A nanobody against the EIIB subunit of a glucose transporter

The surface this nanobody covers is a patch of beta strands and neighboring loops, with a helix at one edge. It mixes hydrophobic side chains with polar and charged ones, and it belongs to the EIIB subunit of a glucose phosphotransferase system transporter from Bacilli. All structures and outcomes here are model predictions, not experimental results.

The target sequence: MAQKDYSQLAKAIVAGVGGKENIDSLIHCITRLRFYLKDESKAQTETIKALDGVINVQKASGQYQVVIGNQVTAVYDAVIAEIGADFADEDETAQVVAKTKRKQNLTPWGT

The starting nanobody: QVQLQESGGGLVQAGGSLRLSCAASGNISSILLTGWYRQAPGKEREFVAAIDIDGMTDYADSVKGRFTISRDNAKNTVYLQMNSLKPEDTAVYYCASNGRDYWGQGTQVTVSS

Here is the predicted structure of the unmutated complex.
Amino acid sequence: MAQKDYSQLAKAIVAGVGGKENIDSLIHCITRLRFYLKDESKAQTETIKALDGVINVQKASGQYQVVIGNQVTAVYDAVIAEIGADFADEDETAQVVAKTKRKQNLTPWGT
Amino acid sequence: QVQLQESGGGLVQAGGSLRLSCAASGNISSILLTGWYRQAPGKEREFVAAIDIDGMTDYADSVKGRFTISRDNAKNTVYLQMNSLKPEDTAVYYCASNGRDYWGQGTQVTVSS
């Protein structure tokens, strides 16, 4: 089973958000990386938007959100490999993903 | 496999409005995010707007405040309401799902001065 290697994209995203030193923590939803950054002004937003595999960047709810789409989990894993597991908030990620799965089961898409 | 069908394009005067539709069929339960992209002659395709199944939206800076993306789950359709149209919005508009895995055929939008 072949998997794409997202390590280069992950390195570029980490550098673009101002480096590991600028990251408090990282979660993901079903489509987005959601960074909690120490200083959002250090992020090179136009550089990140231009990366192959990034759809858009949005700053919302105190989060620096990098929109990936259906490959988000693979990209998230690659980012955590770059910066370390201590940056992951797996409980918040699980809650966000579980909330979306409940909505998906209740929508006409899934009936 | 997912099929996407755009509609709603046409000719409109500057300052006018148009609503594009992107109807999805096939394995629609696999759709996590649907987006609109546009391509003007001689230019690269650019991102316009996206909406995910949580209802979260994203917009290109060039369209913020003028365009609104929305979703009707009962109709499996994503809409792009385009207001205050300008000649520079002239392009073929494409919808795409799941990070550009599936594309529609495109619909032409022409904004005359």

Residues are numbered sequentially along each chain, without an antibody numbering scheme. At the start, the binder's CDR1 loop lies against target Ile30, Thr31, Ile55, Asn70 and Trp109. CDR2 covers the area around target Arg32 and Thr100, while CDR3 reaches target Val54 and Asn70. Each mutant is made from, and compared with, the best design so far, called the parent.

The first mutant changes binder Arg100 to Trp and is computed to be unfavorable. In the parent, this CDR3 arginine hydrogen bonds to the backbone of target Val54. The mutant has no reliably predicted placement, but a rigid indole may be unable to follow the flexible arginine to that backbone.

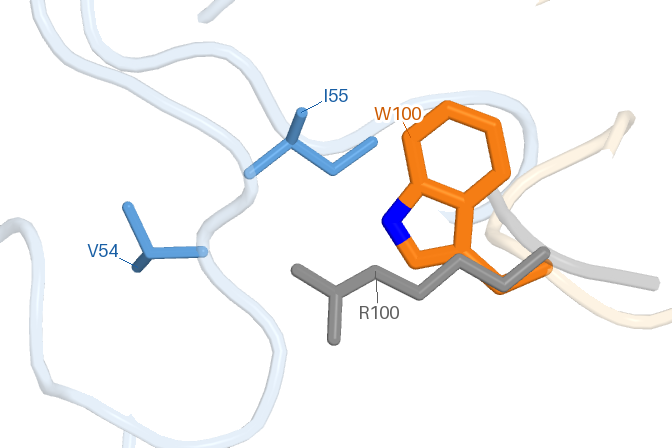
Binder Arg100 to Trp beside target Val54 and Ile55, with the old side chain gray, the new one orange and target residues blue. In every panel, a dashed line is a polar contact in that particular model; the text counts only contacts that most of the models share.

Binder Leu32 to Val, in CDR1, is favored by the calculation. Leucine rests against target Ile30 and Asn70, and valine keeps both while adding target Thr31. The shorter, branched side chain seems to fit more closely against these loops. This mutant becomes the parent.

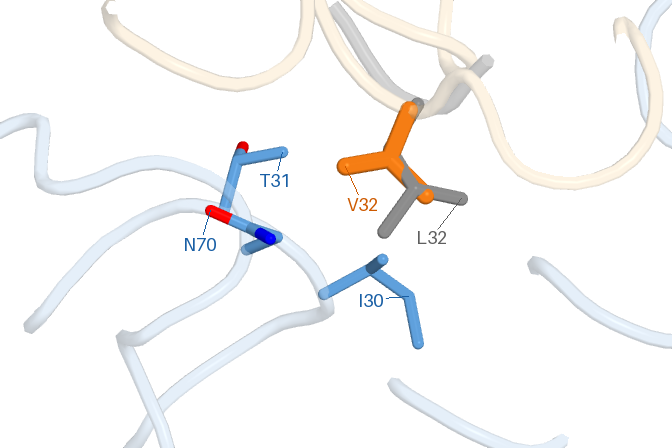
Binder Leu32 to Val, with target Ile30, Thr31 and Asn70.

In CDR2, binder Asp54 to Asn is disfavored. Either residue touches and hydrogen bonds to target Thr100, and binder Ile53 even gains contact with target Pro108, so the contacts do not explain the result. Possibly the negative charge is useful near target Arg34 and Lys103.

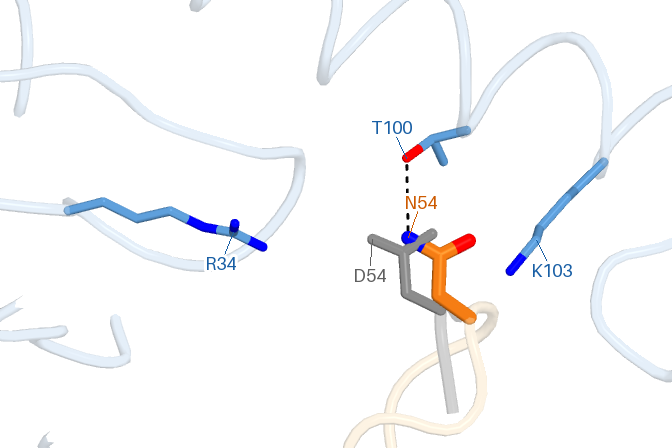
Binder Asp54 to Asn, with target Arg34, Thr100 and Lys103.

Changing binder Ile31 to Phe is computed to be strongly unfavorable. This CDR1 isoleucine only grazes target Trp109, and the mutant cannot be placed with confidence. So little contact is at stake that the ring may instead disturb the loop's own shape.

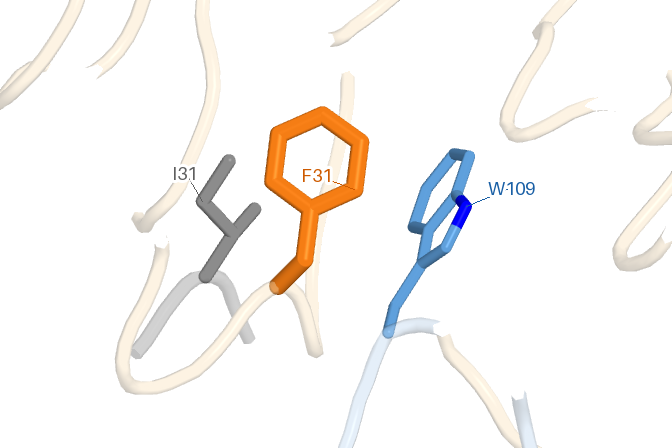
Binder Ile31 to Phe, with target Trp109.

The next mutant pairs binder Ile28 to Met with Asn98 to Thr, and the calculation strongly disfavors it. In the parent, Ile28 in CDR1 brushes target Trp109, while Asn98 in CDR3 lies against target Asn70. No dependable model of the complex emerges, and neither mutation can be blamed alone.

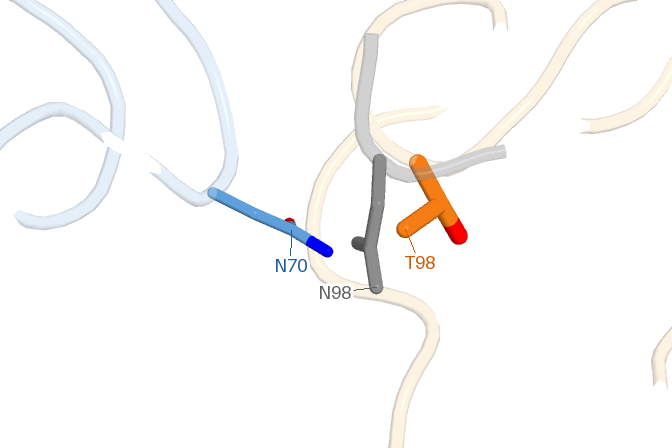
Binder Asn98 to Thr, with target Asn70.

Binder Gly99 to Gln, in CDR3, is computed to be highly unfavorable. The glycine makes only glancing contact with target Ile55, close to the target loop running from Ile68 to Gln71. The mutant's position is uncertain, but there may be too little room for a long side chain.

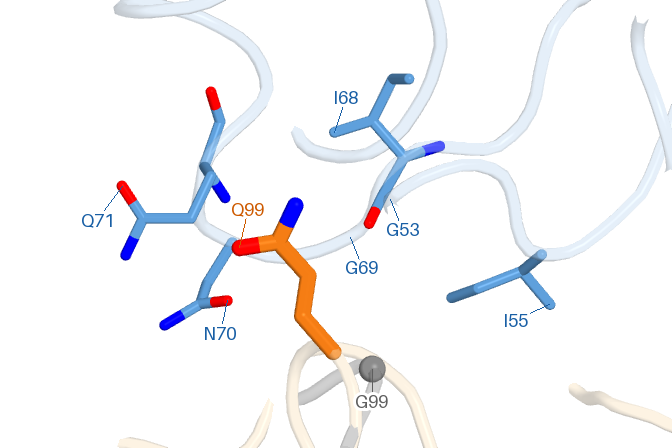
Binder Gly99 to Gln laid onto the parent's pose, with target Ile55, Ile68, Gly69 and Asn70.

Binder Gly99 to Ser is computed to be favorable. Where glycine merely skimmed target Ile55, serine hydrogen bonds to the backbone of target Ile68 and Asn70 and to the Asn70 side chain. Its own backbone also bonds to that asparagine. A small hydroxyl group appears well suited to the loop's exposed polar atoms. Ser99 joins Val32 in the parent.

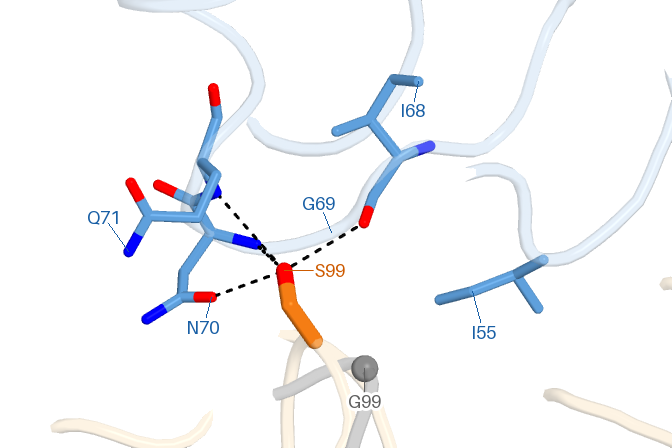
Binder Gly99 to Ser, with target Ile55, Ile68, Gly69 and Asn70.

Together, binder Met56 to Ile and Tyr59 to Ala are strongly disfavored. In the parent's CDR2, the methionine lies against target Arg32 and the tyrosine lightly touches target Asn56. The mutant has no trustworthy pose. Branching at one position or lost bulk at the other could be responsible.

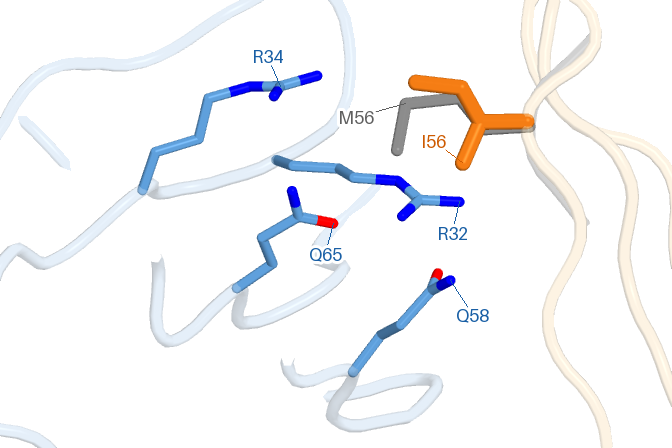
Binder Met56 to Ile, with target Arg32, Arg34, Gln58 and Gln65.

A mutant combining binder Leu33 to Gln and Arg100 to His is computed to be very unfavorable. Leu33 in CDR1 sits against target Thr31 and Ile55, and Arg100 bonds to the backbone of target Val54. The new contacts are unresolved. Making a hydrophobic contact polar could be costly, as could shortening the arginine's reach.

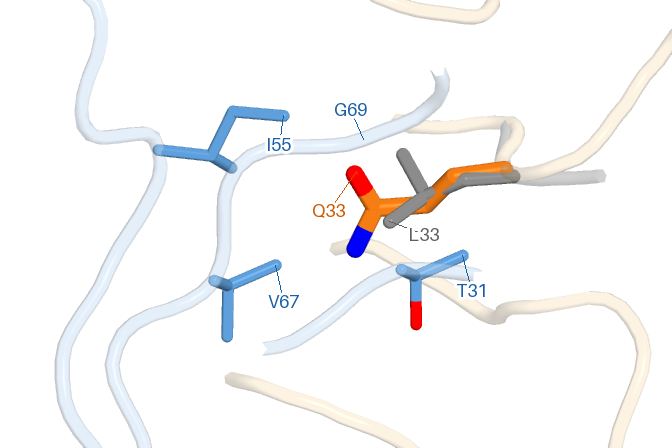
Binder Leu33 to Gln laid onto the parent's pose, with target Thr31, Ile55, Val67 and Gly69.

Binder Thr57 to Gln with Tyr59 to His is heavily disfavored by the calculation. The parent's Thr57 bonds to target Gln58 through its backbone, and Tyr59 only just reaches target Asn56. With little side-chain contact to lose and no reliable mutant structure, the cause is unclear.

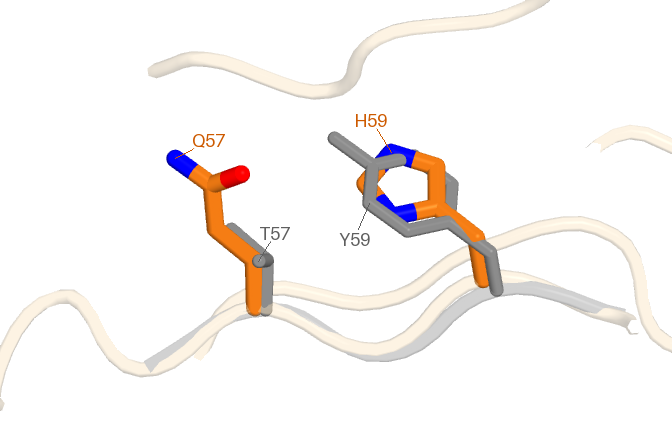
Binder Thr57 to Gln and Tyr59 to His laid onto the parent's pose, with no target residue close enough to draw.

Also in CDR2, binder Asp58 to Gln is computed to be strongly unfavorable. Aspartate forms a salt bridge with target Arg32 and hydrogen bonds to target Asn56 and Gln58, whereas the mutant finds no convincing placement. Glutamine is both neutral and longer, and the added length may fit poorly against these strands.

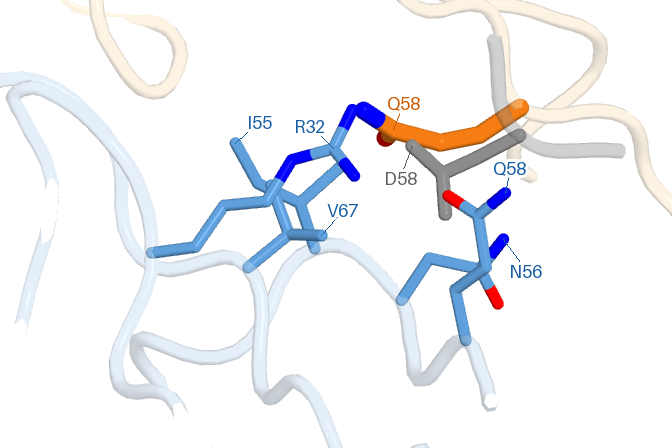
Binder Asp58 to Gln, with target Arg32, Asn56 and Gln58.

Back in CDR3, binder Ser99 to Thr is strongly disfavored. Threonine keeps the side-chain hydrogen bonds to target Ile68 and Asn70 and adds contact with target Ile55. However, the bond from its own backbone to Asn70 disappears, as does the one between binder Asp58 and target Gln58. The extra methyl group may nudge the whole binder out of register.

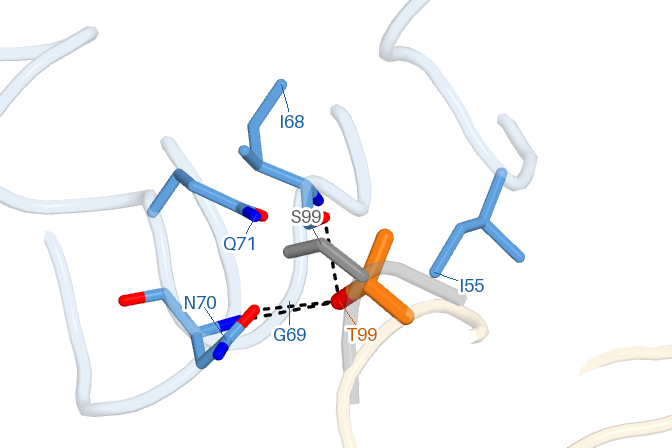
Binder Ser99 to Thr, with target Ile55, Ile68 and Asn70.

For binder Ser99 to Glu, the computed result is very unfavorable. Serine's bonds to target Ile68 and Asn70 give way to an uncertain pose. Glutamate is long, like the glutamine tried here, and cannot donate a hydrogen bond as a hydroxyl does; either could matter.

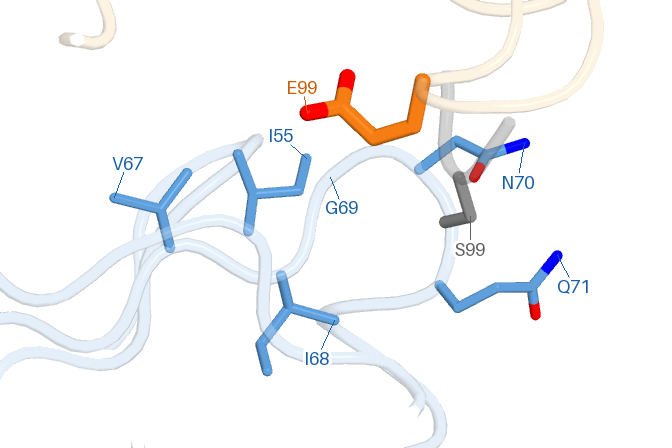
Binder Ser99 to Glu, with target Ile55, Val67, Ile68 and Asn70.

Binder Ile28 to Thr and Asp54 to Ile, made together, are strongly disfavored by the calculation. In this parent Ile28 has no lasting contact with the target, while Asp54 touches and hydrogen bonds to target Thr100. The mutant cannot be positioned reliably. Losing that polar partner is a plausible cause, though the two mutations are not separated.

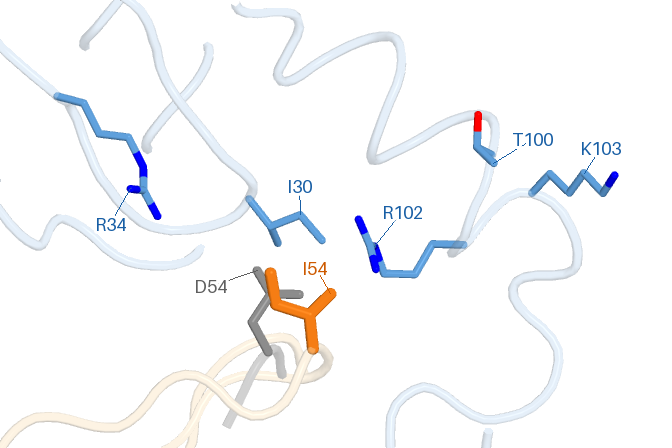
Binder Asp54 to Ile, with target Ile30, Arg34, Thr100 and Lys103.

Binder Ser99 to Asp is computed to be highly unfavorable. No well-defined arrangement replaces serine's bonds to target Ile68 and Asn70. Although shorter than glutamate, aspartate would probably still press a negative charge toward backbone carbonyls in a tight space.

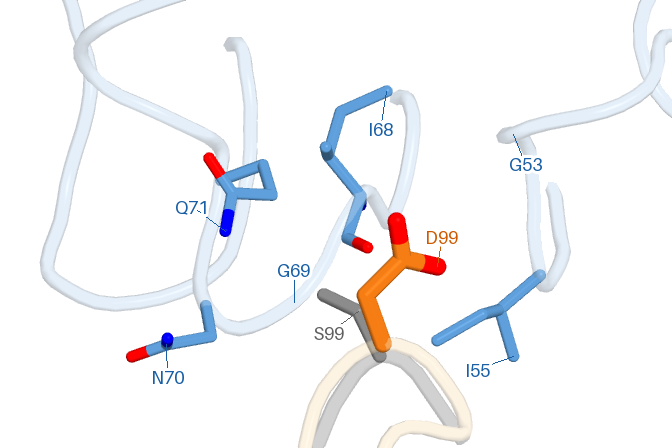
Binder Ser99 to Asp, with target Gly53, Ile55, Ile68 and Asn70.

Binder Ile28 to Thr combined with Asp58 to Thr is favored by the calculation. Position 28 makes no consistent contact before or after. Thr58 keeps the hydrogen bonds to target Asn56 and Gln58 but gives up the salt bridge to target Arg32, as does binder Asp52. The backbone of binder Thr57 switches from target Gln58 to Arg32, that of binder Tyr59 gains a bond to target Asn56, and binder Val32 leaves target Ile30. CDR2 seems to resettle, trading charge pairs for backbone hydrogen bonds, although neither mutation can be credited alone. Both are carried forward.

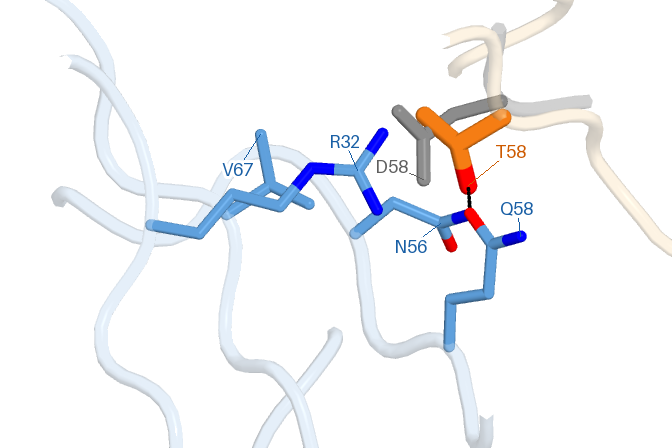
Binder Asp58 to Thr, with target Arg32, Asn56, Gln58 and Val67.

The best design therefore carries Ile28 to Thr, Leu32 to Val, Asp58 to Thr and Gly99 to Ser. It is computed to be far more favorable than the start, and its interface is predicted with confidence.

Its sequence: QVQLQESGGGLVQAGGSLRLSCAASGNTSSIVLTGWYRQAPGKEREFVAAIDIDGMTTYADSVKGRFTISRDNAKNTVYLQMNSLKPEDTAVYYCASNSRDYWGQGTQVTVSS

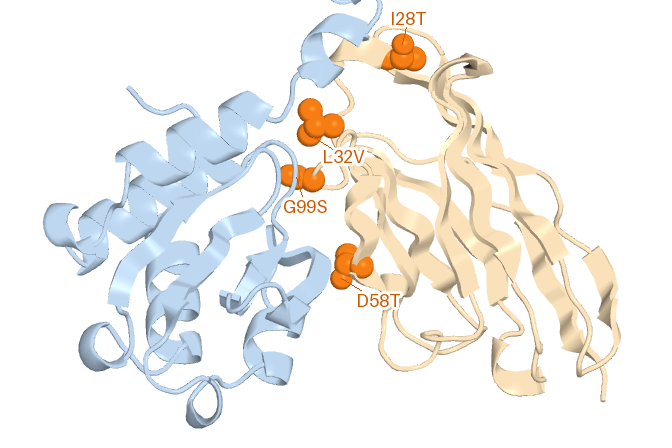
The final complex, with the target pale blue, the binder pale orange and side chains that differ from the start as orange spheres.

The predictions favor a binder that meets this target with compact side chains and close hydrogen bonds. The clearest preference is for serine at binder position 99, facing the target's Ile68 and Asn70 loop and supported by binder Asn98 and Asp101. Valine is preferred to leucine at binder position 32. At binder position 58, a short polar residue suits target Asn56 and Gln58, and it need not be charged, at least alongside Thr28.

The favored design also retains hydrophobic contacts from binder Leu33 and Phe47 to target Ile55, from binder Ile53 to target Ile30, and from binder Met56 to target Arg32. Binder Asp52, Asp54 and Asp61 pair with target Thr31, Thr100 and Lys49, respectively, though most of these retained positions are never varied alone. On the binder, the predictions argue against larger or acidic replacements for Ser99, glutamine at 58, removing the charge at 54, and bulky aromatic rings at 31 or 100.